# Tuning an antibody against a bacterial DUF1330 protein

The target was a bacterial DUF1330 domain-containing protein: MNFANKVKKKGNKTMPVYMVMEARVRNQTKYTRYVEGLSSILTDYGGRYLVRGGRTIPLNEGLKPERRQPGLFIILEFPSEVSLRRCLTSNEYREIWPLCHEGAETRAFLLEGEIP

The starting binder was an antibody Fv, with heavy and light variable domains: VH: DVQLQESGPSLVKPSQTLSLTCSVTGDSVTSHFWSWIRKFPGNRLEYMGFVNIFGETQYNPSLKSRISITRDTSKNQYYLDLNSVTTEDTATYYCANFPYEYWGQGTLVTVSA VL: DIVLTQSPATLSVTPGNSVSLSCRASQSVKKSLHWYQQKSHESPRLLIKYASTLMSGIPSRFSGSGSGTDFTLSINSVETEDFGMYFCQQSHTDPVTFGGGTKLEIK

Modelled complex:
Amino acid sequence: MNFANKVKKKGNKTMPVYMVMEARVRNQTKYTRYVEGLSSILTDYGGRYLVRGGRTIPLNEGLKPERRQPGLFIILEFPSEVSLRRCLTSNEYREIWPLCHEGAETRAFLLEGEIP
Amino acid sequence: DVQLQESGPSLVKPSQTLSLTCSVTGDSVTSHFWSWIRKFPGNRLEYMGFVNIFGETQYNPSLKSRISITRDTSKNQYYLDLNSVTTEDTATYYCANFPYEYWGQGTLVTVSA
Amino acid sequence: DIVLTQSPATLSVTPGNSVSLSCRASQSVKKSLHWYQQKSHESPRLLIKYASTLMSGIPSRFSGSGSGTDFTLSINSVETEDFGMYFCQQSHTDPVTFGGGTKLEIK
Repeated sequence: MNFANKVKKKGNKTMPVYMVMEARVRNQTKYTRYVEGLSSILTDYGGRYLVRGGRTIPLNEGLKPERRQPGLFIILEFPSEVSLRRCLTSNEYREIWPLCHEGAETRAFLLEGEIP
Repeated sequence: DVQLQESGPSLVKPSQTLSLTCSVTGDSVTSHFWSWIRKFPGNRLEYMGFVNIFGETQYNPSLKSRISITRDTSKNQYYLDLNSVTTEDTATYYCANFPYEYWGQGTLVTVSA
Repeated sequence: DIVLTQSPATLSVTPGNSVSLSCRASQSVKKSLHWYQQKSHESPRLLIKYASTLMSGIPSRFSGSGSGTDFTLSINSVETEDFGMYFCQQSHTDPVTFGGGTKLEIK
């Protein structure tokens, strides 16, 4: 089941959504261009950076040995799943995606927020 | 390098569903926006739609009620289903990583009784 | 839908001469206009993206210009390998649309 297909509403409000991306950079120049290009796109779709690859500090030293070290994290906030989907299917995003793909190994998640 | 190859039937009868497969090698089907584009007799090109890195789709409105694009990440393939075809759907069908450089070699699909 | 009108439909040229191919959009596509070459029995090949950016591996005799609604692909000193179909494509407004093509042929 596609988690993104369930839109939850309370009255006239929609839930904010978050895109969390962990990145392991292979080509810093290309990855930096992706992040900058994404900054230019986000505001057109109501999105914003909450976290933009700042320092990642592990809090639990008991992590299992088989787990990889955490990469860099990006967290984006959108006012709704619809606005996130419009951003990610936009012509502008399509143009910068190769920079991300060539610049880093990534894993991304969509998280539902709560209505404020 | 990324390589794309279309496969499927070359002949489909009117009212049936046209189903094509694009096999992707050299990269993951989750790494690009993957499109279907067709070329009619007379050299007219038509964008049909895409599936993106997250599995989201966008379709040309002229085809929206008839088209479905899906993917299978375990087989590294993506697919075109076009319902209720007519002879006007006769074309060469291409898979491509829109908007950039990689195209399949194309497959001619003829729709006739 | 944005209509892209290419002219001329057919352009006959002697190798060594220079040519210009026109693409006109029904409304502004800003700079989101791309040019493709397609030879017989081959898939399209992207030559120029965003009106004027030459793709890696494309000969420098190809160039593109324009913005808004009027775009030009220029080929200086046409070579025999350049004959074939040329298409413009816009990505500014969904759905993506292509021009009707210009056939470049030997005179």

Numbering runs sequentially along each chain, not by an antibody scheme. Binder residues are labeled heavy or light, and all others belong to the target. Every structure and binding effect here was predicted by computation, not measured in a laboratory.

The site was largely helical, mixing hydrophobic residues (M19, L88, Y93, W97) with charged ones (R85, R94, E95) and polar ones (T89, N91, H101). The heavy chain's binding loops, or CDRs, made most of the starting contacts, while light Y50 reached E95. Each step altered the current lead, the best design up to that point, and was compared with it.

## 1. Light T93H

With light T93H applied, predicted binding was about the same, and the starting design remained the lead. In CDR-L3, threonine and histidine alike only grazed target N91. Heavy E56 gained a contact with T89, to no evident benefit.

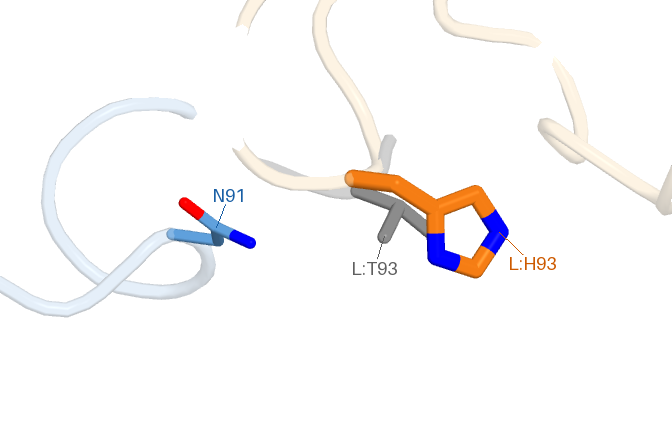
Light T93H near target N91, with the old binder laid onto the new pose, the old side chain gray, the new one orange and the target blue. Dashes in these pictures mark polar contacts in a single prediction; some don't hold up in repeat predictions, and the text doesn't count them.

## 2. Heavy F33H

Given heavy F33H, the model expected diminished binding, and the substitution was dropped. The CDR-H1 phenylalanine had rested against target Y93, R94 and W97. A more polar ring may suit that patch less well, but the histidine could not be placed reliably, so the cause is uncertain.

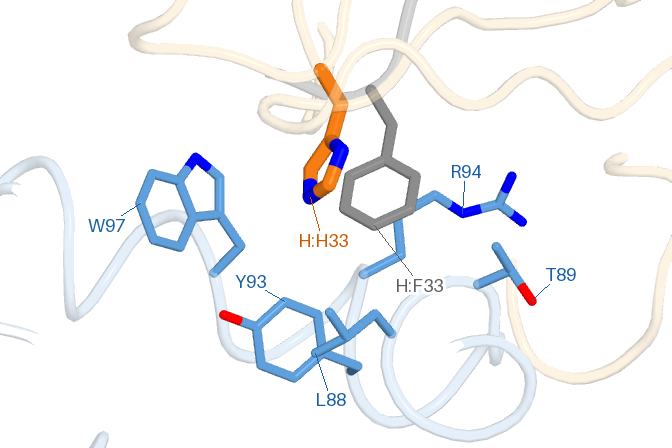
Heavy F33H with target L88, T89, Y93, R94 and W97.

## 3. Heavy E56M and heavy Y100L

The modeled complex suggested that heavy E56M with heavy Y100L greatly tightened binding, and both entered the lead. In CDR-H2, glutamate had formed a salt bridge with target R85; methionine instead lay along L84, R85 and L88. A flexible, nonpolar chain plausibly suits those leucines. Heavy position 100 made no lasting target contact before or after, but an indirect contribution cannot be excluded.

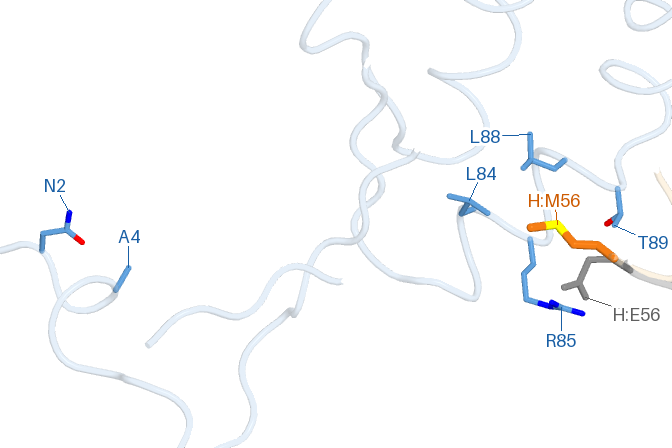
Heavy E56M with target residues including L84, R85, L88 and T89.

## 4. Heavy F33I

So, heavy F33I versus the current lead: the variant was predicted to bind tighter, and it was kept. Isoleucine touched only target R94, giving up Y93 and W97. Meanwhile, heavy Q58 gained a hydrogen bond and packing with T89, and light S32 replaced light Y50 in hydrogen bonding to E95. The smaller, still nonpolar side chain may have let the interface resettle.

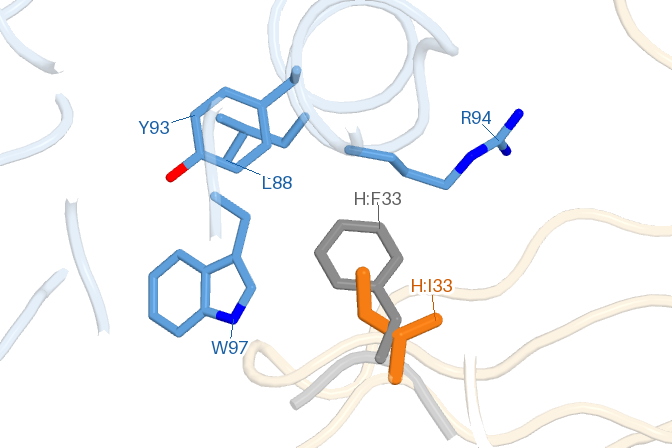
Heavy F33I with target L88, Y93, R94 and W97.

## 5. Heavy I53P

The computed verdict on heavy I53P was improved binding, and it was carried forward. Both residues leaned on target W97, but with proline, heavy F54 also reached that tryptophan and heavy S31 gained a backbone hydrogen bond to it. Proline restricts the backbone and may have held CDR-H2 in a favorable shape.

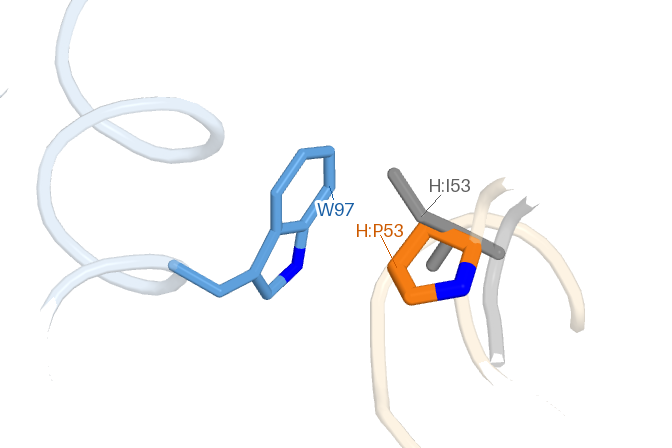
Heavy I53P beside target W97.

## 6. Heavy F98G

Introducing heavy F98G gave no real shift in predicted binding, so the lead stood. Glycine removed this CDR-H3 residue's contact with target R94, while heavy F54 lost A108 and heavy M56 lost L84. Those contacts were apparently dispensable here.

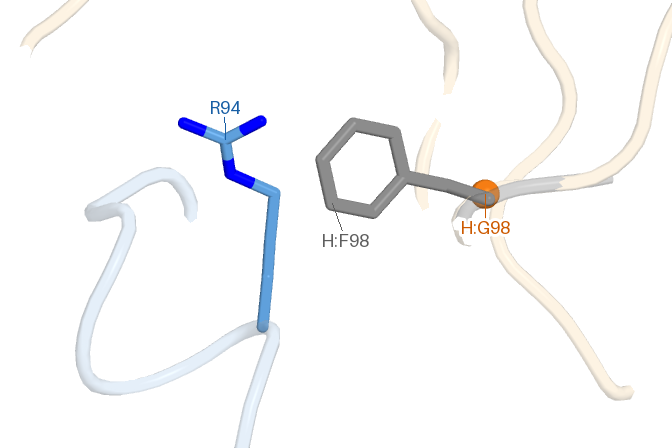
Heavy F98G beside target R94.

## 7. Heavy P53R

With heavy P53R applied, predicted binding was sharply reduced, and proline stayed. Arginine still touched target W97 and added hydrogen bonds to the backbone and side chain of T106. However, heavy S31 and heavy F54 lost the W97 contacts that had arrived with proline, which probably mattered more than the new bonds.

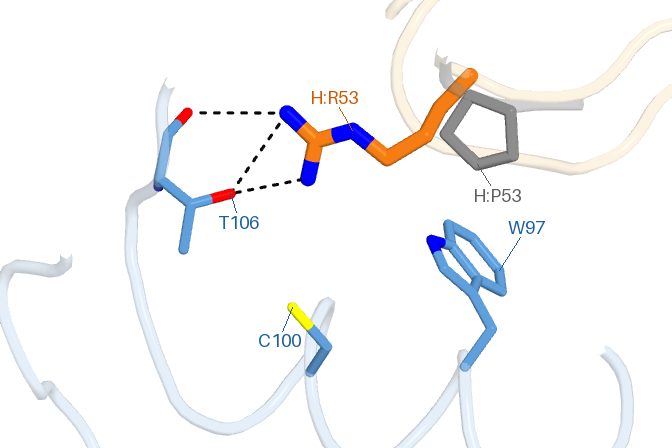
Heavy P53R with target W97, C100 and T106.

## 8. Light S91L

Given light S91L, the model expected essentially unaltered binding, and the lead was retained. This CDR-L3 residue hydrogen bonded to target N91 through its backbone, which leucine could do just as serine had.

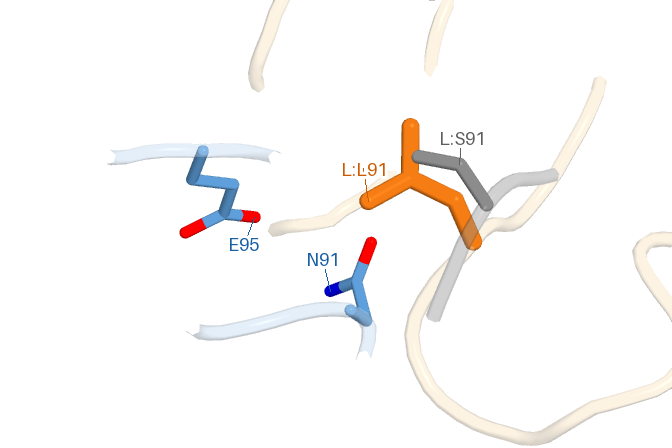
Light S91L with target N91 and E95.

## 9. Heavy F98G and light S32F

The modeled complex suggested that heavy F98G with light S32F hardly changed binding, and neither was adopted. Glycine again gave up target R94, while in CDR-L1 phenylalanine settled against E95, which serine had only brushed in this comparison. Since heavy F98G alone was neutral, the added ring seemed to offer little.

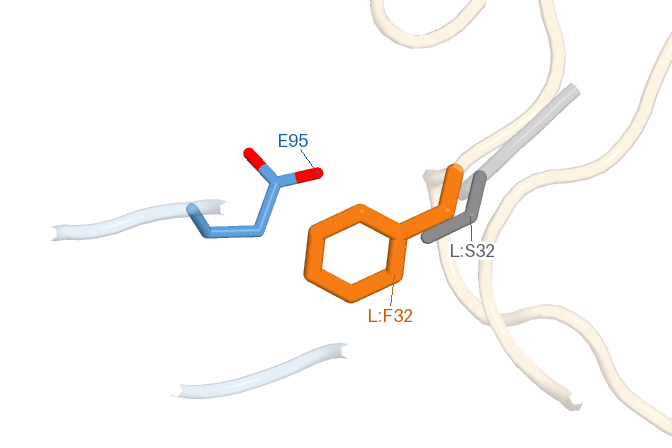
Light S32F beside target E95.

## 10. Heavy F54M and light Y50E

So, heavy F54M plus light Y50E versus the current lead: the variant was predicted to bind far more weakly and was discarded. Heavy F54 had spanned target M19, L88, Y93, W97 and A108, whereas methionine reached only L88 and Y93. In CDR-L2, the tyrosine's hydrogen bond and packing with E95 gave way to a glutamate near that same negative charge. Lost packing, repulsion or both could be responsible.

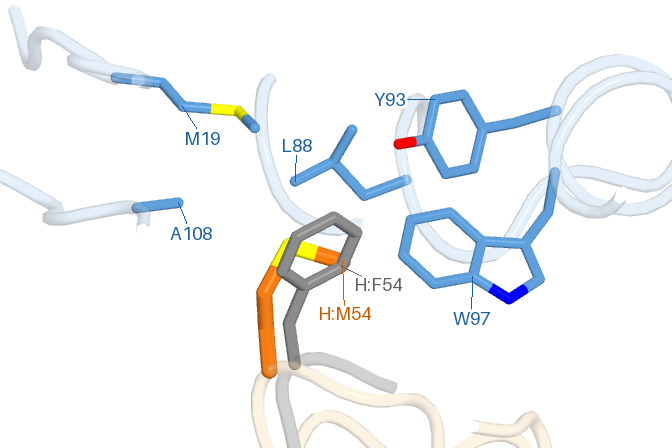
Heavy F54M with target M19, L88, Y93, W97 and A108.

## 11. Heavy S31R

The computed verdict on heavy S31R was roughly unchanged binding, leaving the lead as it was. In CDR-H1, arginine preserved serine's backbone hydrogen bond to target W97 and its contact with H101. It also added hydrogen bonds to H101, perhaps offset by the cost of immobilizing a long side chain and stripping away its water.

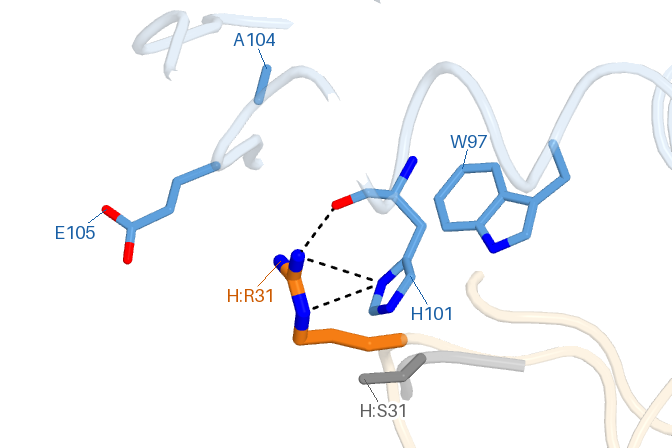
Heavy S31R with target W97, H101, A104 and E105.

## 12. Heavy S31R and heavy H32D

Introducing heavy S31R with heavy H32D gave an improvement in predicted binding, and both joined the lead. Arginine kept the backbone bond to target W97 and bonded to the backbones of H101 and A104, despite sitting near positively charged R26. Aspartate rested on H101, where histidine had merely skimmed W97, and heavy D27 gained a hydrogen bond to H101. Because arginine alone was neutral, the gain appeared to need the aspartate, either by itself or as a partner.

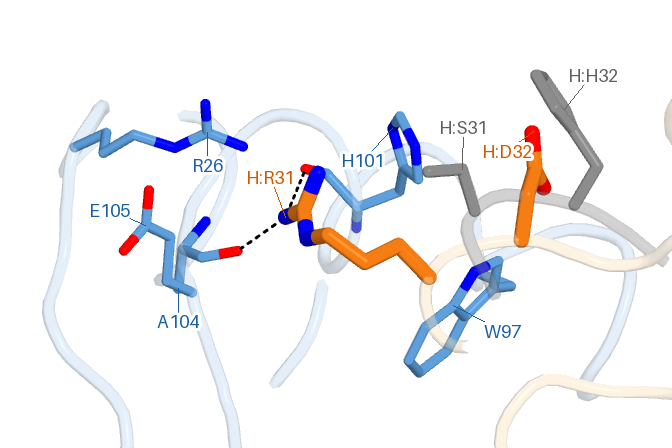
Heavy S31R and heavy H32D with target R26, W97, H101, A104 and E105.

## 13. Heavy P53T and light S32D

With heavy P53T and light S32D applied, predicted binding fell steeply, and neither was kept. Threonine still met target W97, but heavy F54 lost it, echoing step 7. Aspartate traded serine's hydrogen bond to E95 for one to N91 and put a negative charge beside E95. Light H92 also lost its backbone bond to N91. Either a looser loop or charge repulsion could explain the drop.

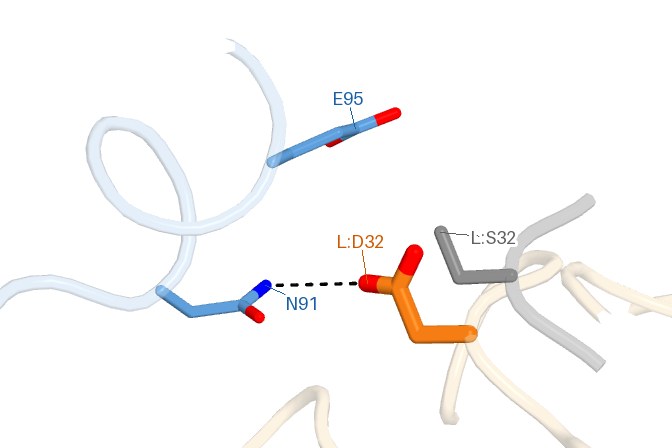
Light S32D with target N91 and E95.

## 14. Heavy N52W

Given heavy N52W, the model expected greatly diminished binding, so asparagine remained. Its hydrogen bond from CDR-H2 to the backbone of target L88 was replaced by tryptophan contacts with L88, T89, Y93 and R94. Heavy F50 lost T89, and light S91 lost its backbone bond to N91. The bulky ring probably disturbed its neighbors while removing a well-placed polar anchor.

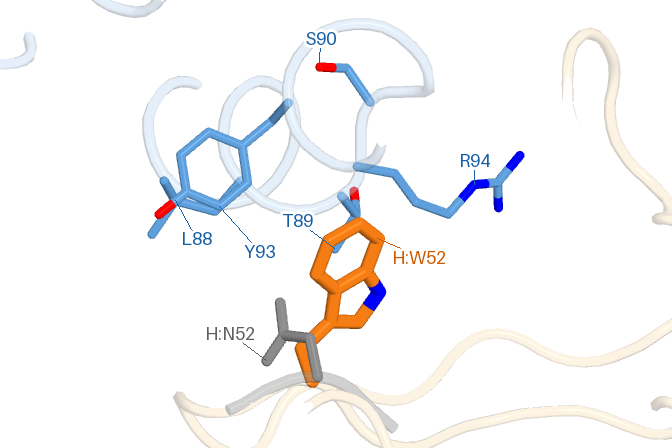
Heavy N52W with target L88, T89, S90, Y93 and R94.

## 15. Light Y50N and light D94Q

The modeled complex suggested that light Y50N with light D94Q loosened binding, and the pair was set aside. The tyrosine had by now only a glancing contact with target E95, and asparagine made no stable one. In CDR-L3, glutamine exchanged aspartate's salt bridge with R94 for a hydrogen bond to the T89 backbone and contact with N91. The lost charge pair is a plausible cause, though neither substitution was tested alone.

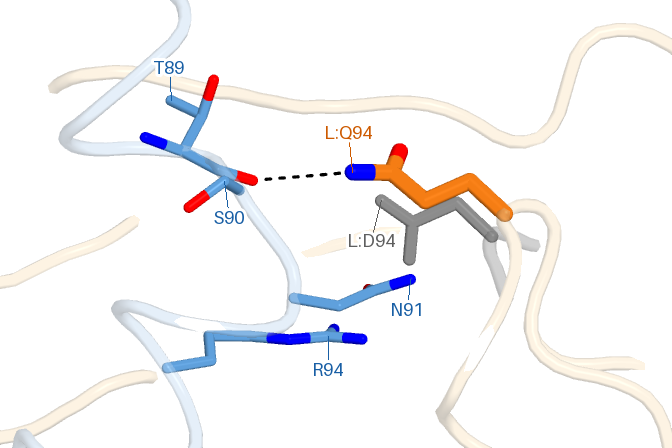
Light D94Q with target T89, S90, N91 and R94.

## 16. Light S32L

So, light S32L versus the current lead: the two were predicted to bind about equally, and serine stayed. Leucine replaced the hydrogen bond to target E95 with packing. Light Y50 and light S91 picked up bonds to E95, possibly compensating, although light S91 released N91.

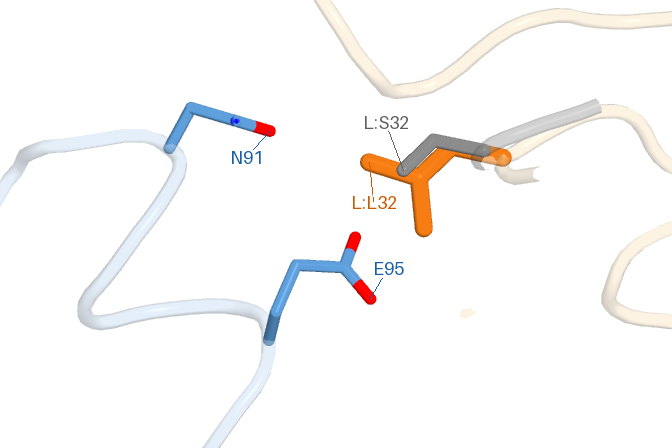
Light S32L with target N91 and E95.

## 17. Heavy I33F

The computed verdict on heavy I33F was little change in binding, so isoleucine remained. It now touched both target R94 and W97; restoring phenylalanine added Y93, and heavy R31 gained a salt bridge with E105. The contacts do not explain why isoleucine's advantage from step 4 had faded, though the neighboring residues had since changed.

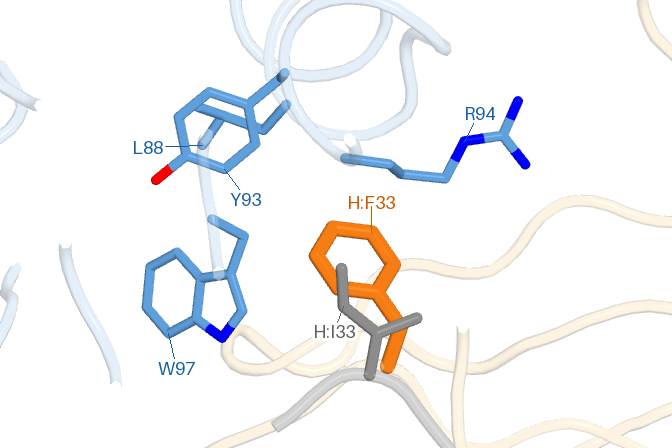
Heavy I33F with target L88, Y93, R94 and W97.

## 18. Heavy D32T and heavy F54M

Introducing heavy D32T with heavy F54M gave a large decline in predicted binding, and the lead held. Threonine left target H101 and only grazed W97, while heavy D27 lost its hydrogen bond to H101 and heavy R31 lost those to H101 and A104. Methionine retained just L88 from phenylalanine's broad patch. Two regions suffered together, so the blame cannot be divided.

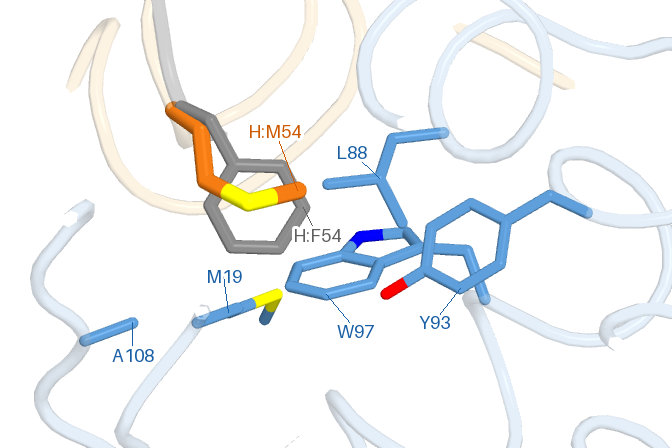
Heavy F54M with target M19, L88, Y93, W97 and A108.

## The final design and what the target wants

The best design emerged at step 12 and was predicted to bind far better than the start. It carried heavy S31R, H32D, F33I, I53P, E56M and Y100L, with the light chain unchanged.

Final sequence: VH: DVQLQESGPSLVKPSQTLSLTCSVTGDSVTRDIWSWIRKFPGNRLEYMGFVNPFGMTQYNPSLKSRISITRDTSKNQYYLDLNSVTTEDTATYYCANFPLEYWGQGTLVTVSA VL: DIVLTQSPATLSVTPGNSVSLSCRASQSVKKSLHWYQQKSHESPRLLIKYASTLMSGIPSRFSGSGSGTDFTLSINSVETEDFGMYFCQQSHTDPVTFGGGTKLEIK

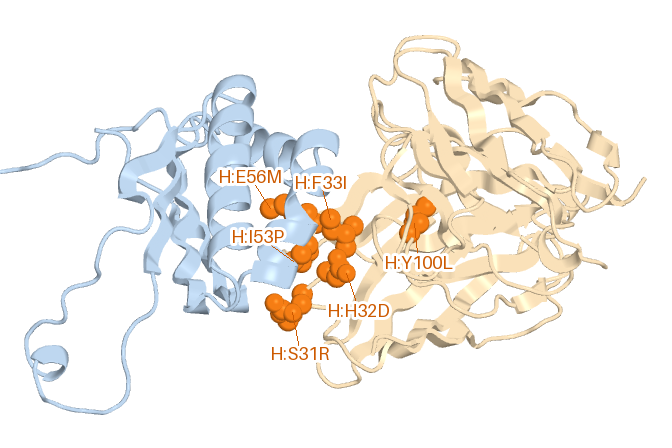
The final complex, with the target pale blue, the binder pale orange and side chains that differ from the start as orange spheres.

The predictions favor an interface built around CDR-H2: a small hydrogen-bonding asparagine at heavy 52, a rigid proline at heavy 53, and a phenylalanine at heavy 54 covering the hydrophobic patch around target L88, Y93 and W97. A nonpolar methionine at heavy 56 extends that coverage. The evidence for heavy 54 and 56 came only from paired substitutions.

In CDR-H1, they favor heavy R31 and heavy D32 together near target H101, with hydrophobic isoleucine or phenylalanine at heavy 33. An acidic light 94 facing R94 also looks worth keeping. Heavy 98 and light 91 and 93 tolerated the changes tried, and light 32 accepted nonpolar side chains.

The predictions argue against tryptophan at heavy 52, histidine at heavy 33 and replacing heavy P53. Less directly, they disfavor methionine at heavy 54 and acidic residues at light 32 or 50, beside target E95. Extra contacts alone were a poor guide to modeled binding, especially when they displaced existing ones with W97 or the L88 backbone.